Target, an IrrE N-terminal-like domain-containing protein: MKLREIKYKNKVIKVKFKDIEDYAVYHYNDNLLTIRKGLTKRILGRTLFHEIFHIIMTLNDFKVAPHGEERVAELTEEYYSILLNNKILRNTIIRCFKV

Starting binder, a nanobody of 120 residues: QVQLQESGGGLVQPGGSLRLSCTASESISNFDLIGWYRQISGKERELVARINVGSGAIDYSDSVKGRFTITRDNTKNTVYLQMNSLKRGDTAVYYCNALKKYGRSVLEIWGQGTQVTVSS

Here is the predicted structure of the unmutated complex.
Amino acid sequence: MKLREIKYKNKVIKVKFKDIEDYAVYHYNDNLLTIRKGLTKRILGRTLFHEIFHIIMTLNDFKVAPHGEERVAELTEEYYSILLNNKILRNTIIRCFKV
Amino acid sequence: QVQLQESGGGLVQPGGSLRLSCTASESISNFDLIGWYRQISGKERELVARINVGSGAIDYSDSVKGRFTITRDNTKNTVYLQMNSLKRGDTAVYYCNALKKYGRSVLEIWGQGTQVTVSS
């Protein structure tokens, strides 16, 4: 199954894979995320995490100093790695949100 | 909401001049690249002029060098395109474009466009 869209609040962001120079481009006016074809699974995963963070910041008009936003994006990757490597923690969090 | 608003398009005689303005809803210093593209009817958008905000470097397409000048006014969040010695081939919709770069990812923003028509 191929990623074709991302839903966030009332928006549907289209996803397309194309031959582009950057790893990803978010086309703000078109609600379109273009991702470079042929990325390894590791690079694709990292790219998606970074893009989702930046899209959230952009759509909420949340602005930070230029270096701060990228550092926070990197920390969200580390947070997800904790969840991946700690099954009991992950399952506990999920169980808490199901009520 | 992030917005770019163009103004200053219109009808002009060959050899004439126009100045386009692009006003951003936020500081120009928040972008990495900002400038102008155009779409001639039946063609894809092409670069006209672009400023690297950090370095101040400017890139012009060969077709406009010596005739067009891009400038900015950070106090007004505005980028200008002065177009002199206009030719019929400059007829196009002119778009403001801005990029924010996040490592290997890019946010791209376009204005709505302003029509420039060079006709006698």

The site combines a target strand, A24 to H27, with its flanking residues and a helical surface that includes H50, E51, H54 and E69. The nanobody's CDR3 loop lies along that strand, paired backbone to backbone. Numbering runs sequentially along each chain, without an antibody scheme.

All structures and binding effects here are computed, and none has been measured. Each step makes substitutions in the binder and is compared with the reference, the best design up to that point.

Does Y102→K + R104→S + S105→D + I109→L compromise recognition of the target?

Prediction: Yes, severely, and no reliable pose emerges. In the starting binder, Y102 rests against target H54 and E69, and S105 hydrogen-bonds to target E51. An aspartate beside that glutamate could be repelled, but four simultaneous changes leave the cause open.

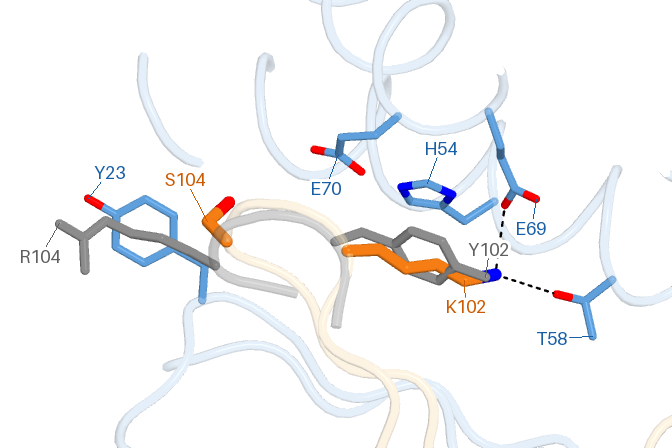
R104→S and Y102→K near target Y23, H54 and E69, with old side chains gray, new ones orange and target residues blue. In every panel, a dashed line is a polar contact in that particular model; the discussion ignores those that don't recur across predictions.

Does R104→K disrupt the binder's association with the target?

Prediction: No, association is essentially unaffected, and the reference stays. Lysine, like arginine, lies against target Y23 and pairs with its backbone, so arginine's guanidinium group seems dispensable.

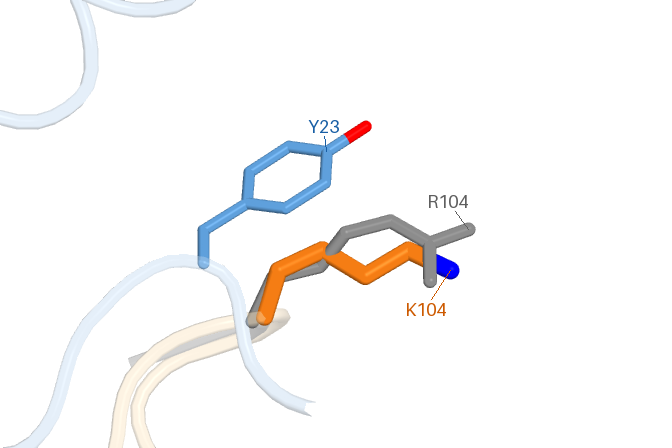
R104→K beside target Y23.

Does S105→Y + L107→V raise, lower or preserve binding?

Prediction: It raises it, and this becomes the reference. Y105 trades serine's hydrogen bond for packing against target Y23, T47, H50 and E70. V107 keeps target Y26 but loses T58, while binder Y102, R104 and V106 gain hydrogen bonds. The ring's broad contact is a plausible cause, though the pair is not separated.

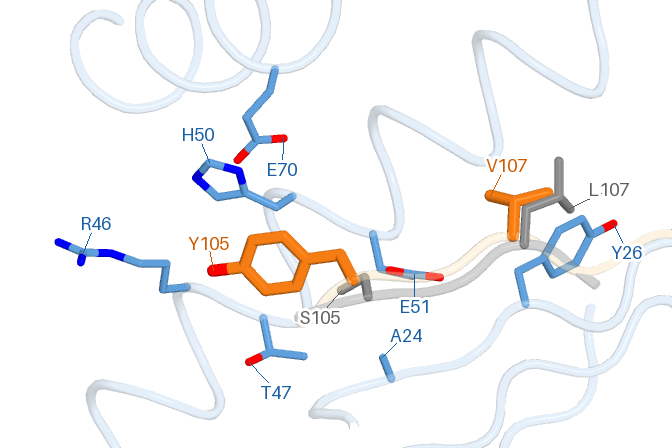
S105→Y and L107→V among target Y26, T47, H50, E51 and E70.

Suppose V106→H is introduced. What happens to binding?

Prediction: It probably weakens a great deal. Histidine keeps valine's contacts with target D22 and V25 and even adds a hydrogen bond to D22. However, its backbone bond to target E51 disappears, as do the links from binder R104 to target A24 and binder Y105 to target E70. The larger side chain may be displacing the loop.

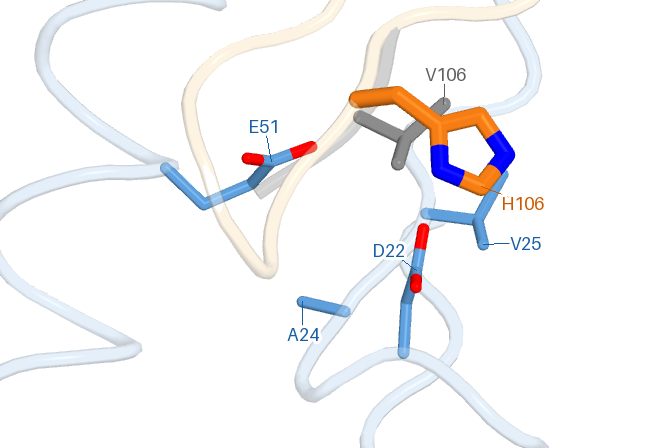
V106→H near target D22, V25 and E51.

So if I introduce V106→F, does binding go down?

Prediction: Yes, it drops sharply. Strand pairing survives, but the same links to target E51 and E70 go. A polar ring and a nonpolar ring both fare badly, suggesting that this position prefers valine's compact, branched shape.

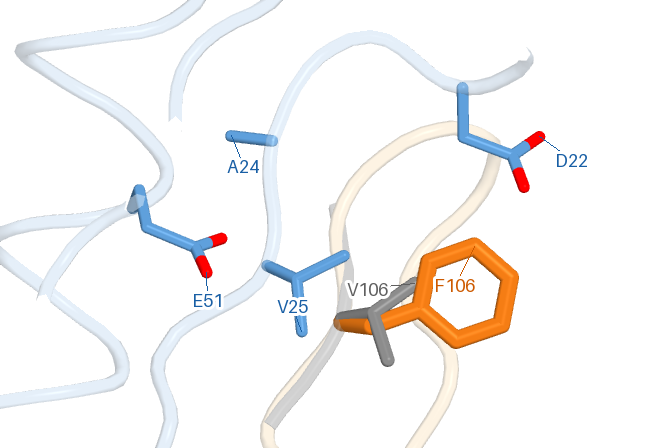
V106→F near target D22, V25 and E51.

Does R104→Q + Y105→S compromise recognition?

Prediction: Yes, heavily. Q104 keeps arginine's contacts with target Y23 and A24. S105 recovers the hydrogen bond to target E51 but gives up all the ring's packing, which is the likelier source of the loss.

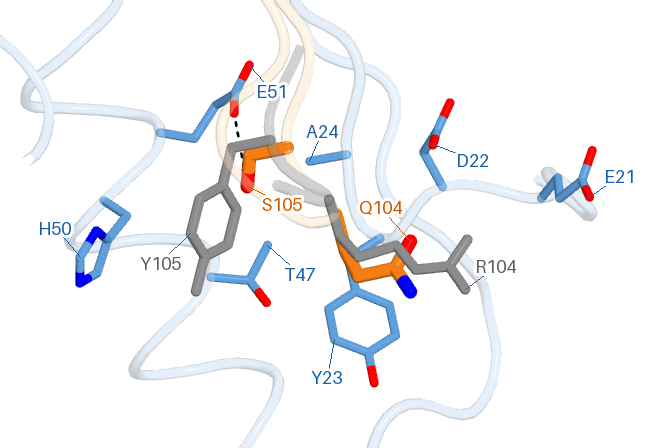
Y105→S and R104→Q with target Y23, T47, H50 and E51.

Does Y105→F + I109→M disrupt association?

Prediction: No, it is about the same, and the reference stays. F105 still touches target Y23, T47 and H50, and M109 takes over isoleucine's contact with target Y28. The ring at 105 appears to matter more than its hydroxyl. The links from 105 to target E70 and from 106 to target E51 vanish here too, so their loss alone may not explain the results at 106.

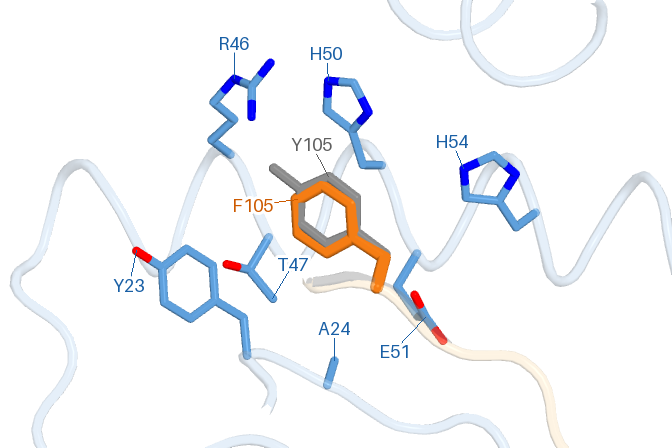
Y105→F near target Y23, T47 and H50.

Does R104→K + V107→A + E108→Y + I109→M raise, lower or preserve binding?

Prediction: It lowers it greatly, leaving no dependable pose. K104 and M109 were each tolerated earlier, so suspicion falls on the other two. Alanine offers target Y26 less surface, and tyrosine removes the carboxylate from a residue that hydrogen-bonds to target H27.

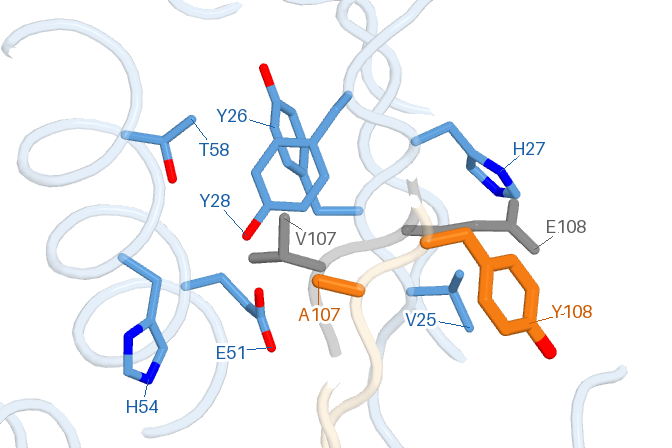
E108→Y and V107→A beside target Y26, H27 and Y28.

What happens to binding with N30→F + K101→R + R104→K + V106→H?

Prediction: It likely becomes much weaker. In CDR1, F30 turns a glancing contact into packing on target K63, but R101 loses lysine's salt bridge to target D22. H106, already costly alone, could account for the outcome.

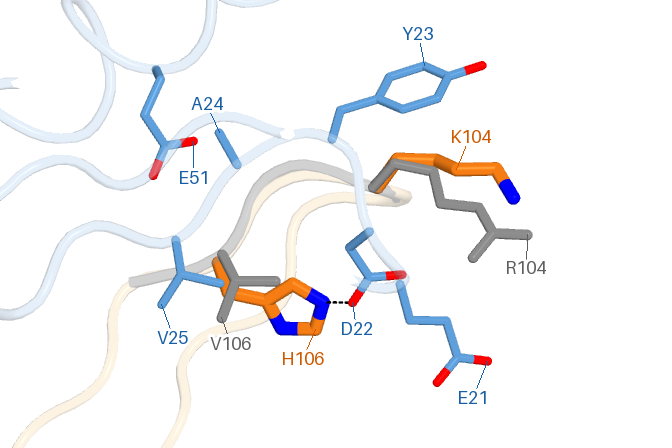
V106→H and R104→K near target D22, Y23 and V25.

If I introduce N30→S + G103→R, does binding go down?

Prediction: Yes, steeply, and the binder has no trustworthy placement. Both original residues only graze the target, so contacts explain little. Glycine may allow a turn in CDR3 that arginine cannot easily adopt.

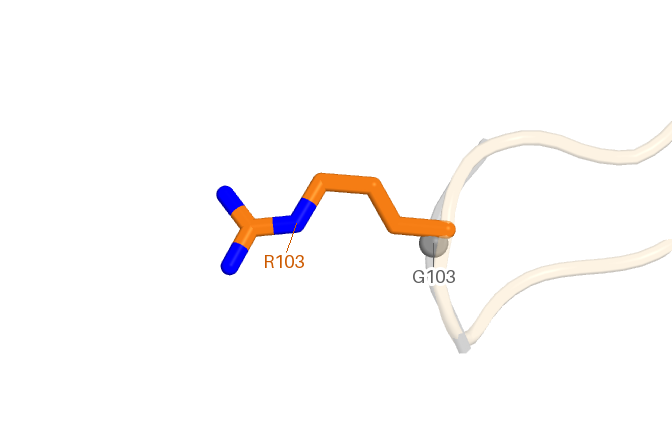
G103→R, with no target residue near enough to be drawn.

Does N30→Y compromise recognition?

Prediction: Yes, recognition suffers. Asparagine only brushes target K63 and P66, whereas tyrosine settles against K63, and binder E26 gains a salt bridge to that lysine. These apparent gains do not explain the decline.

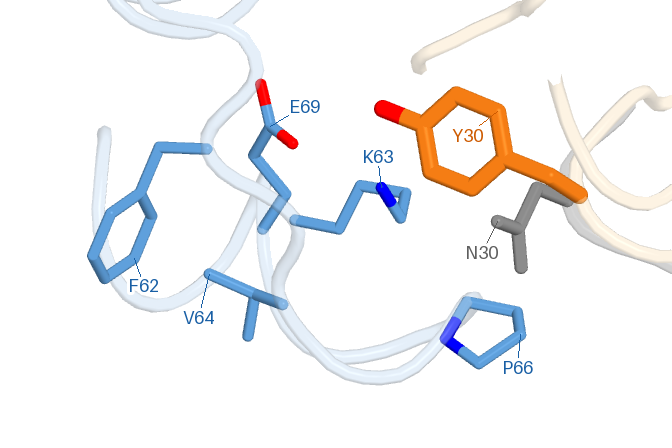
N30→Y near target K63 and P66.

Does S29→L + I58→L + R104→Q + V107→L disrupt association?

Prediction: Yes, association is weakened. Neither L29 nor L58, in CDR2, holds a steady contact, and Q104 keeps arginine's. L107 reaches target T58 again, while binder V106 loses its backbone bond to target E51. No single substitution can be blamed.

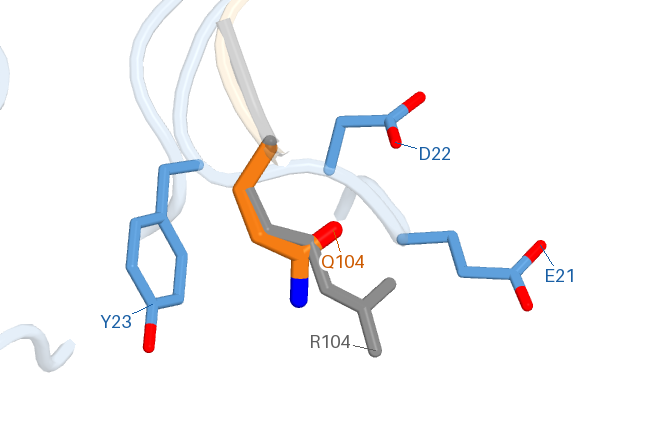
R104→Q beside target E21, D22 and Y23.

Does V107→I raise, lower or preserve binding?

Prediction: It raises it, giving a new reference. Valine packs only against target Y26, while isoleucine also reaches target H54 and I55. It keeps valine's strand-friendly branching, and its extra carbon seems to fill the space between the target's strand and helix.

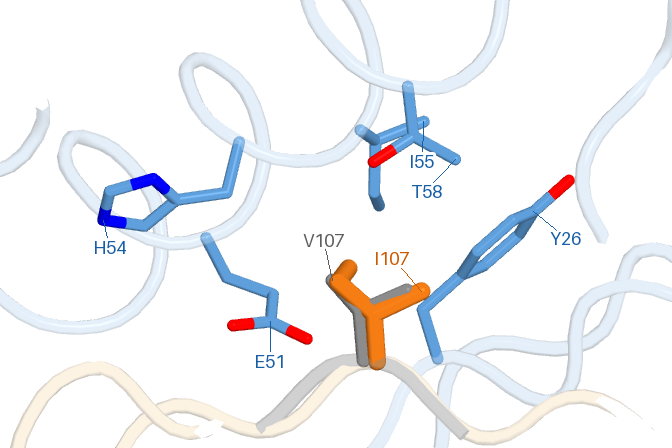
V107→I among target Y26, H54 and I55.

Suppose we make N30→D + Y102→S + R104→D + I109→T. What happens to binding?

Prediction: It probably falls a long way, with no convincing pose. Serine removes the ring lying on target H54 and E69, and threonine offers target Y28 less nonpolar surface. D104 also brings negative charge toward target E21 and D22. Any of these could contribute.

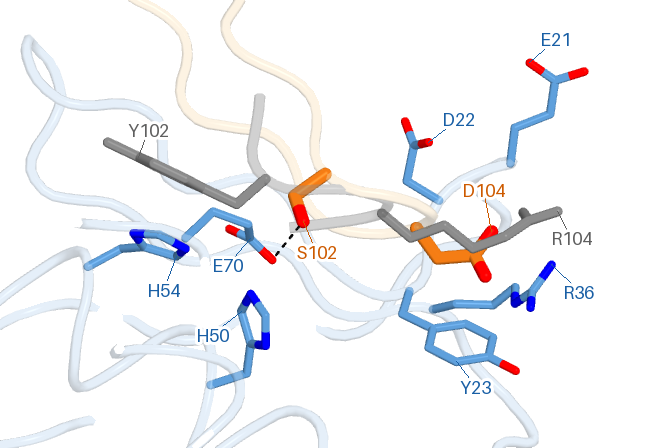
R104→D and Y102→S near target E21, D22, Y23 and H54.

And if I introduce E26→D + Y102→K + R104→Y + V106→Y, does binding go down?

Prediction: Yes, drastically, and again the pose is unresolved. Position 102 loses its ring, while 106, where valine fits against target D22 and V25, acquires one. The latter echoes the histidine and phenylalanine results, though it is not isolated here.

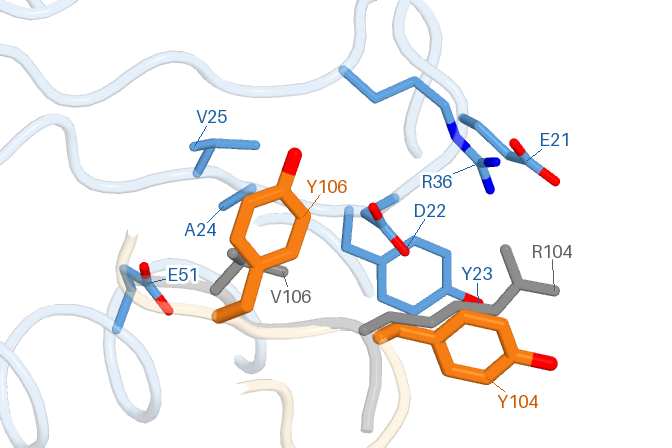
V106→Y and R104→Y near target D22, Y23 and V25.

Does Y105→W + V106→G + E108→L + I109→V compromise recognition?

Prediction: Yes, severely. W105 lies against target T47, H50 and E51, and V109 still meets target Y28. Strand pairing persists, but G106 loses the packing on target D22 and V25, and L108 loses the hydrogen bond to target H27. Backbone pairing alone appears insufficient.

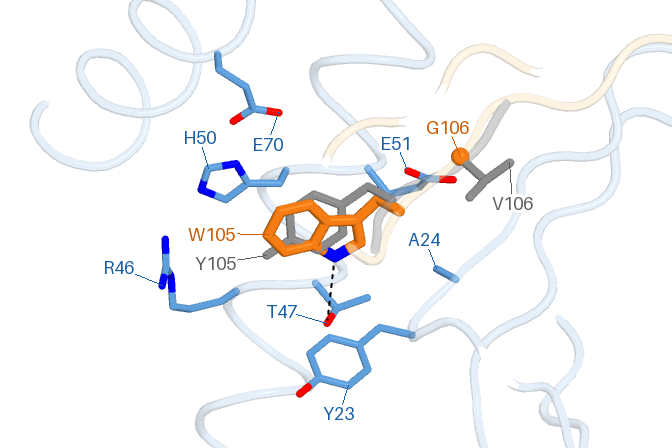
Y105→W and V106→G near target A24, T47, H50 and E51.

Does Y102→R + Y105→F + I107→T + I109→V disrupt association?

Prediction: Yes, strongly. R102 forms a salt bridge with target E69, but F105 shifts onto target E51 and H54, and T107 scarcely reaches target Y26. The new charge pair seemingly cannot offset losing isoleucine's nonpolar packing and the ring's former seat.

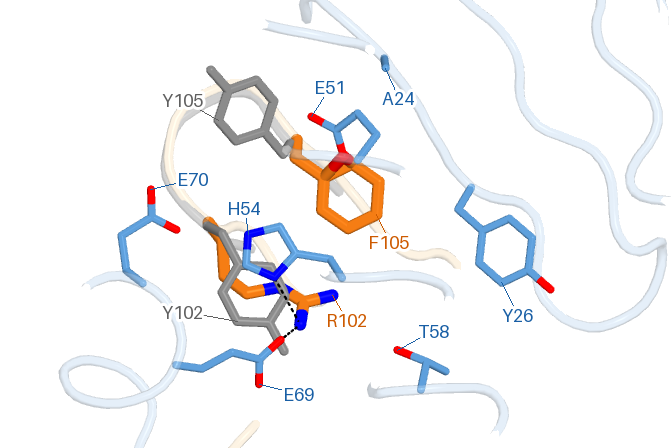
Y105→F and Y102→R near target E51, H54 and E69.

Does D32→Y + Y102→W + R104→Q + Y105→W raise, lower or preserve binding?

Prediction: It raises it, and all four are carried into the reference. W102 keeps target H54 and E69, adds P66 and E70, and hydrogen-bonds to the P66 backbone. W105 covers target R46, T47, H50 and E70 and hydrogen-bonds to T47. Q104 retains the strand pairing and removes a positive charge near target R36, while Y32 makes no steady contact. The larger rings plausibly help, but the credit cannot be divided.

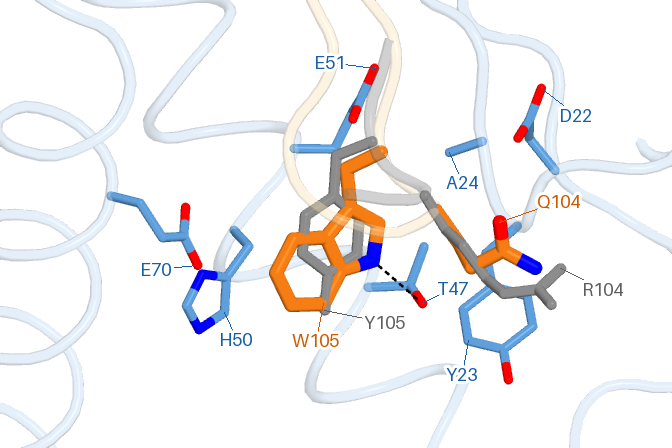
Y105→W and R104→Q with target Y23, T47, H50 and E70.

Suppose S29→R + K101→T + W102→L + V106→T is introduced. What happens to binding?

Prediction: It likely weakens greatly. R29 only skims the target, and T101 exchanges the salt bridge to target D22 for contact with H54. L102 touches target P66 and H67 but loses H54, E69 and E70. T106 keeps its backbone bonds yet loses valine's packing, hinting that this position needs nonpolar character as well as shape.

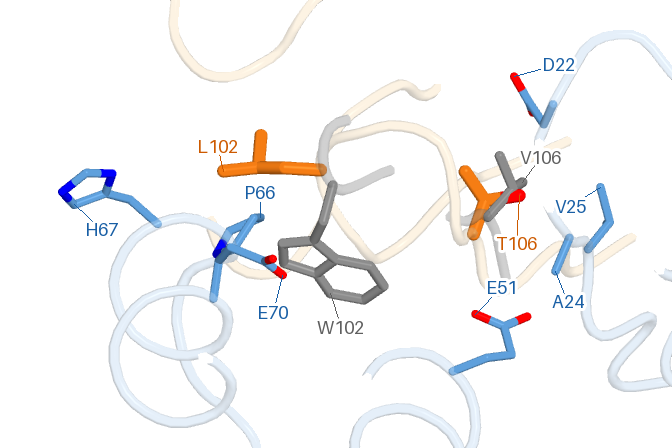
V106→T and W102→L near target D22, V25, P66 and H67.

The best design overall carries D32→Y + Y102→W + R104→Q + S105→W + L107→I. It is predicted to bind far better than the starting nanobody, with a confidently modelled interface.

Final binder: QVQLQESGGGLVQPGGSLRLSCTASESISNFYLIGWYRQISGKERELVARINVGSGAIDYSDSVKGRFTITRDNTKNTVYLQMNSLKRGDTAVYYCNALKKWGQWVIEIWGQGTQVTVSS

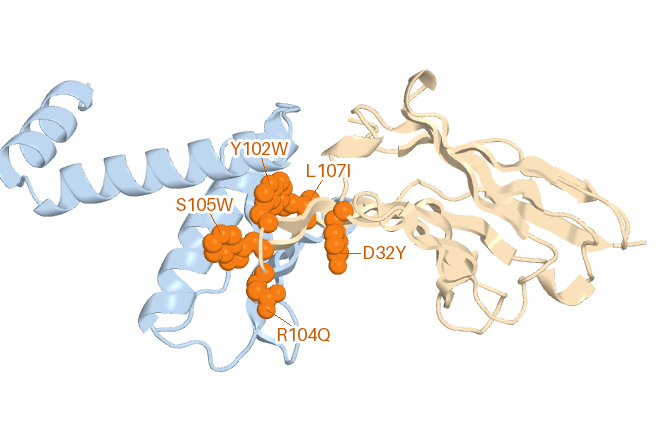
The final complex, with the target pale blue, the binder pale orange and side chains that differ from the start as orange spheres.

What, then, does this target want? The predictions favor a CDR3 whose residues 104, 106 and 108 pair with the target backbone between Y23 and Y28. They favor aromatic rings at binder positions 102 and 105 against the helical surface, with tryptophan at both in the best design. Position 106 does best with valine, and 107 with isoleucine reaching target Y26, H54 and I55.

Binder position 104 accepts arginine, lysine or glutamine, and 109 accepts isoleucine or methionine against target Y28. Binder K101, G103 and E108 seem worth keeping, though none was changed alone. The predictions argue against rings at 106, tyrosine at 30 and, less directly, small or polar replacements at 102 and 105 through 107. An added hydrogen bond or salt bridge is no assurance of better predicted binding.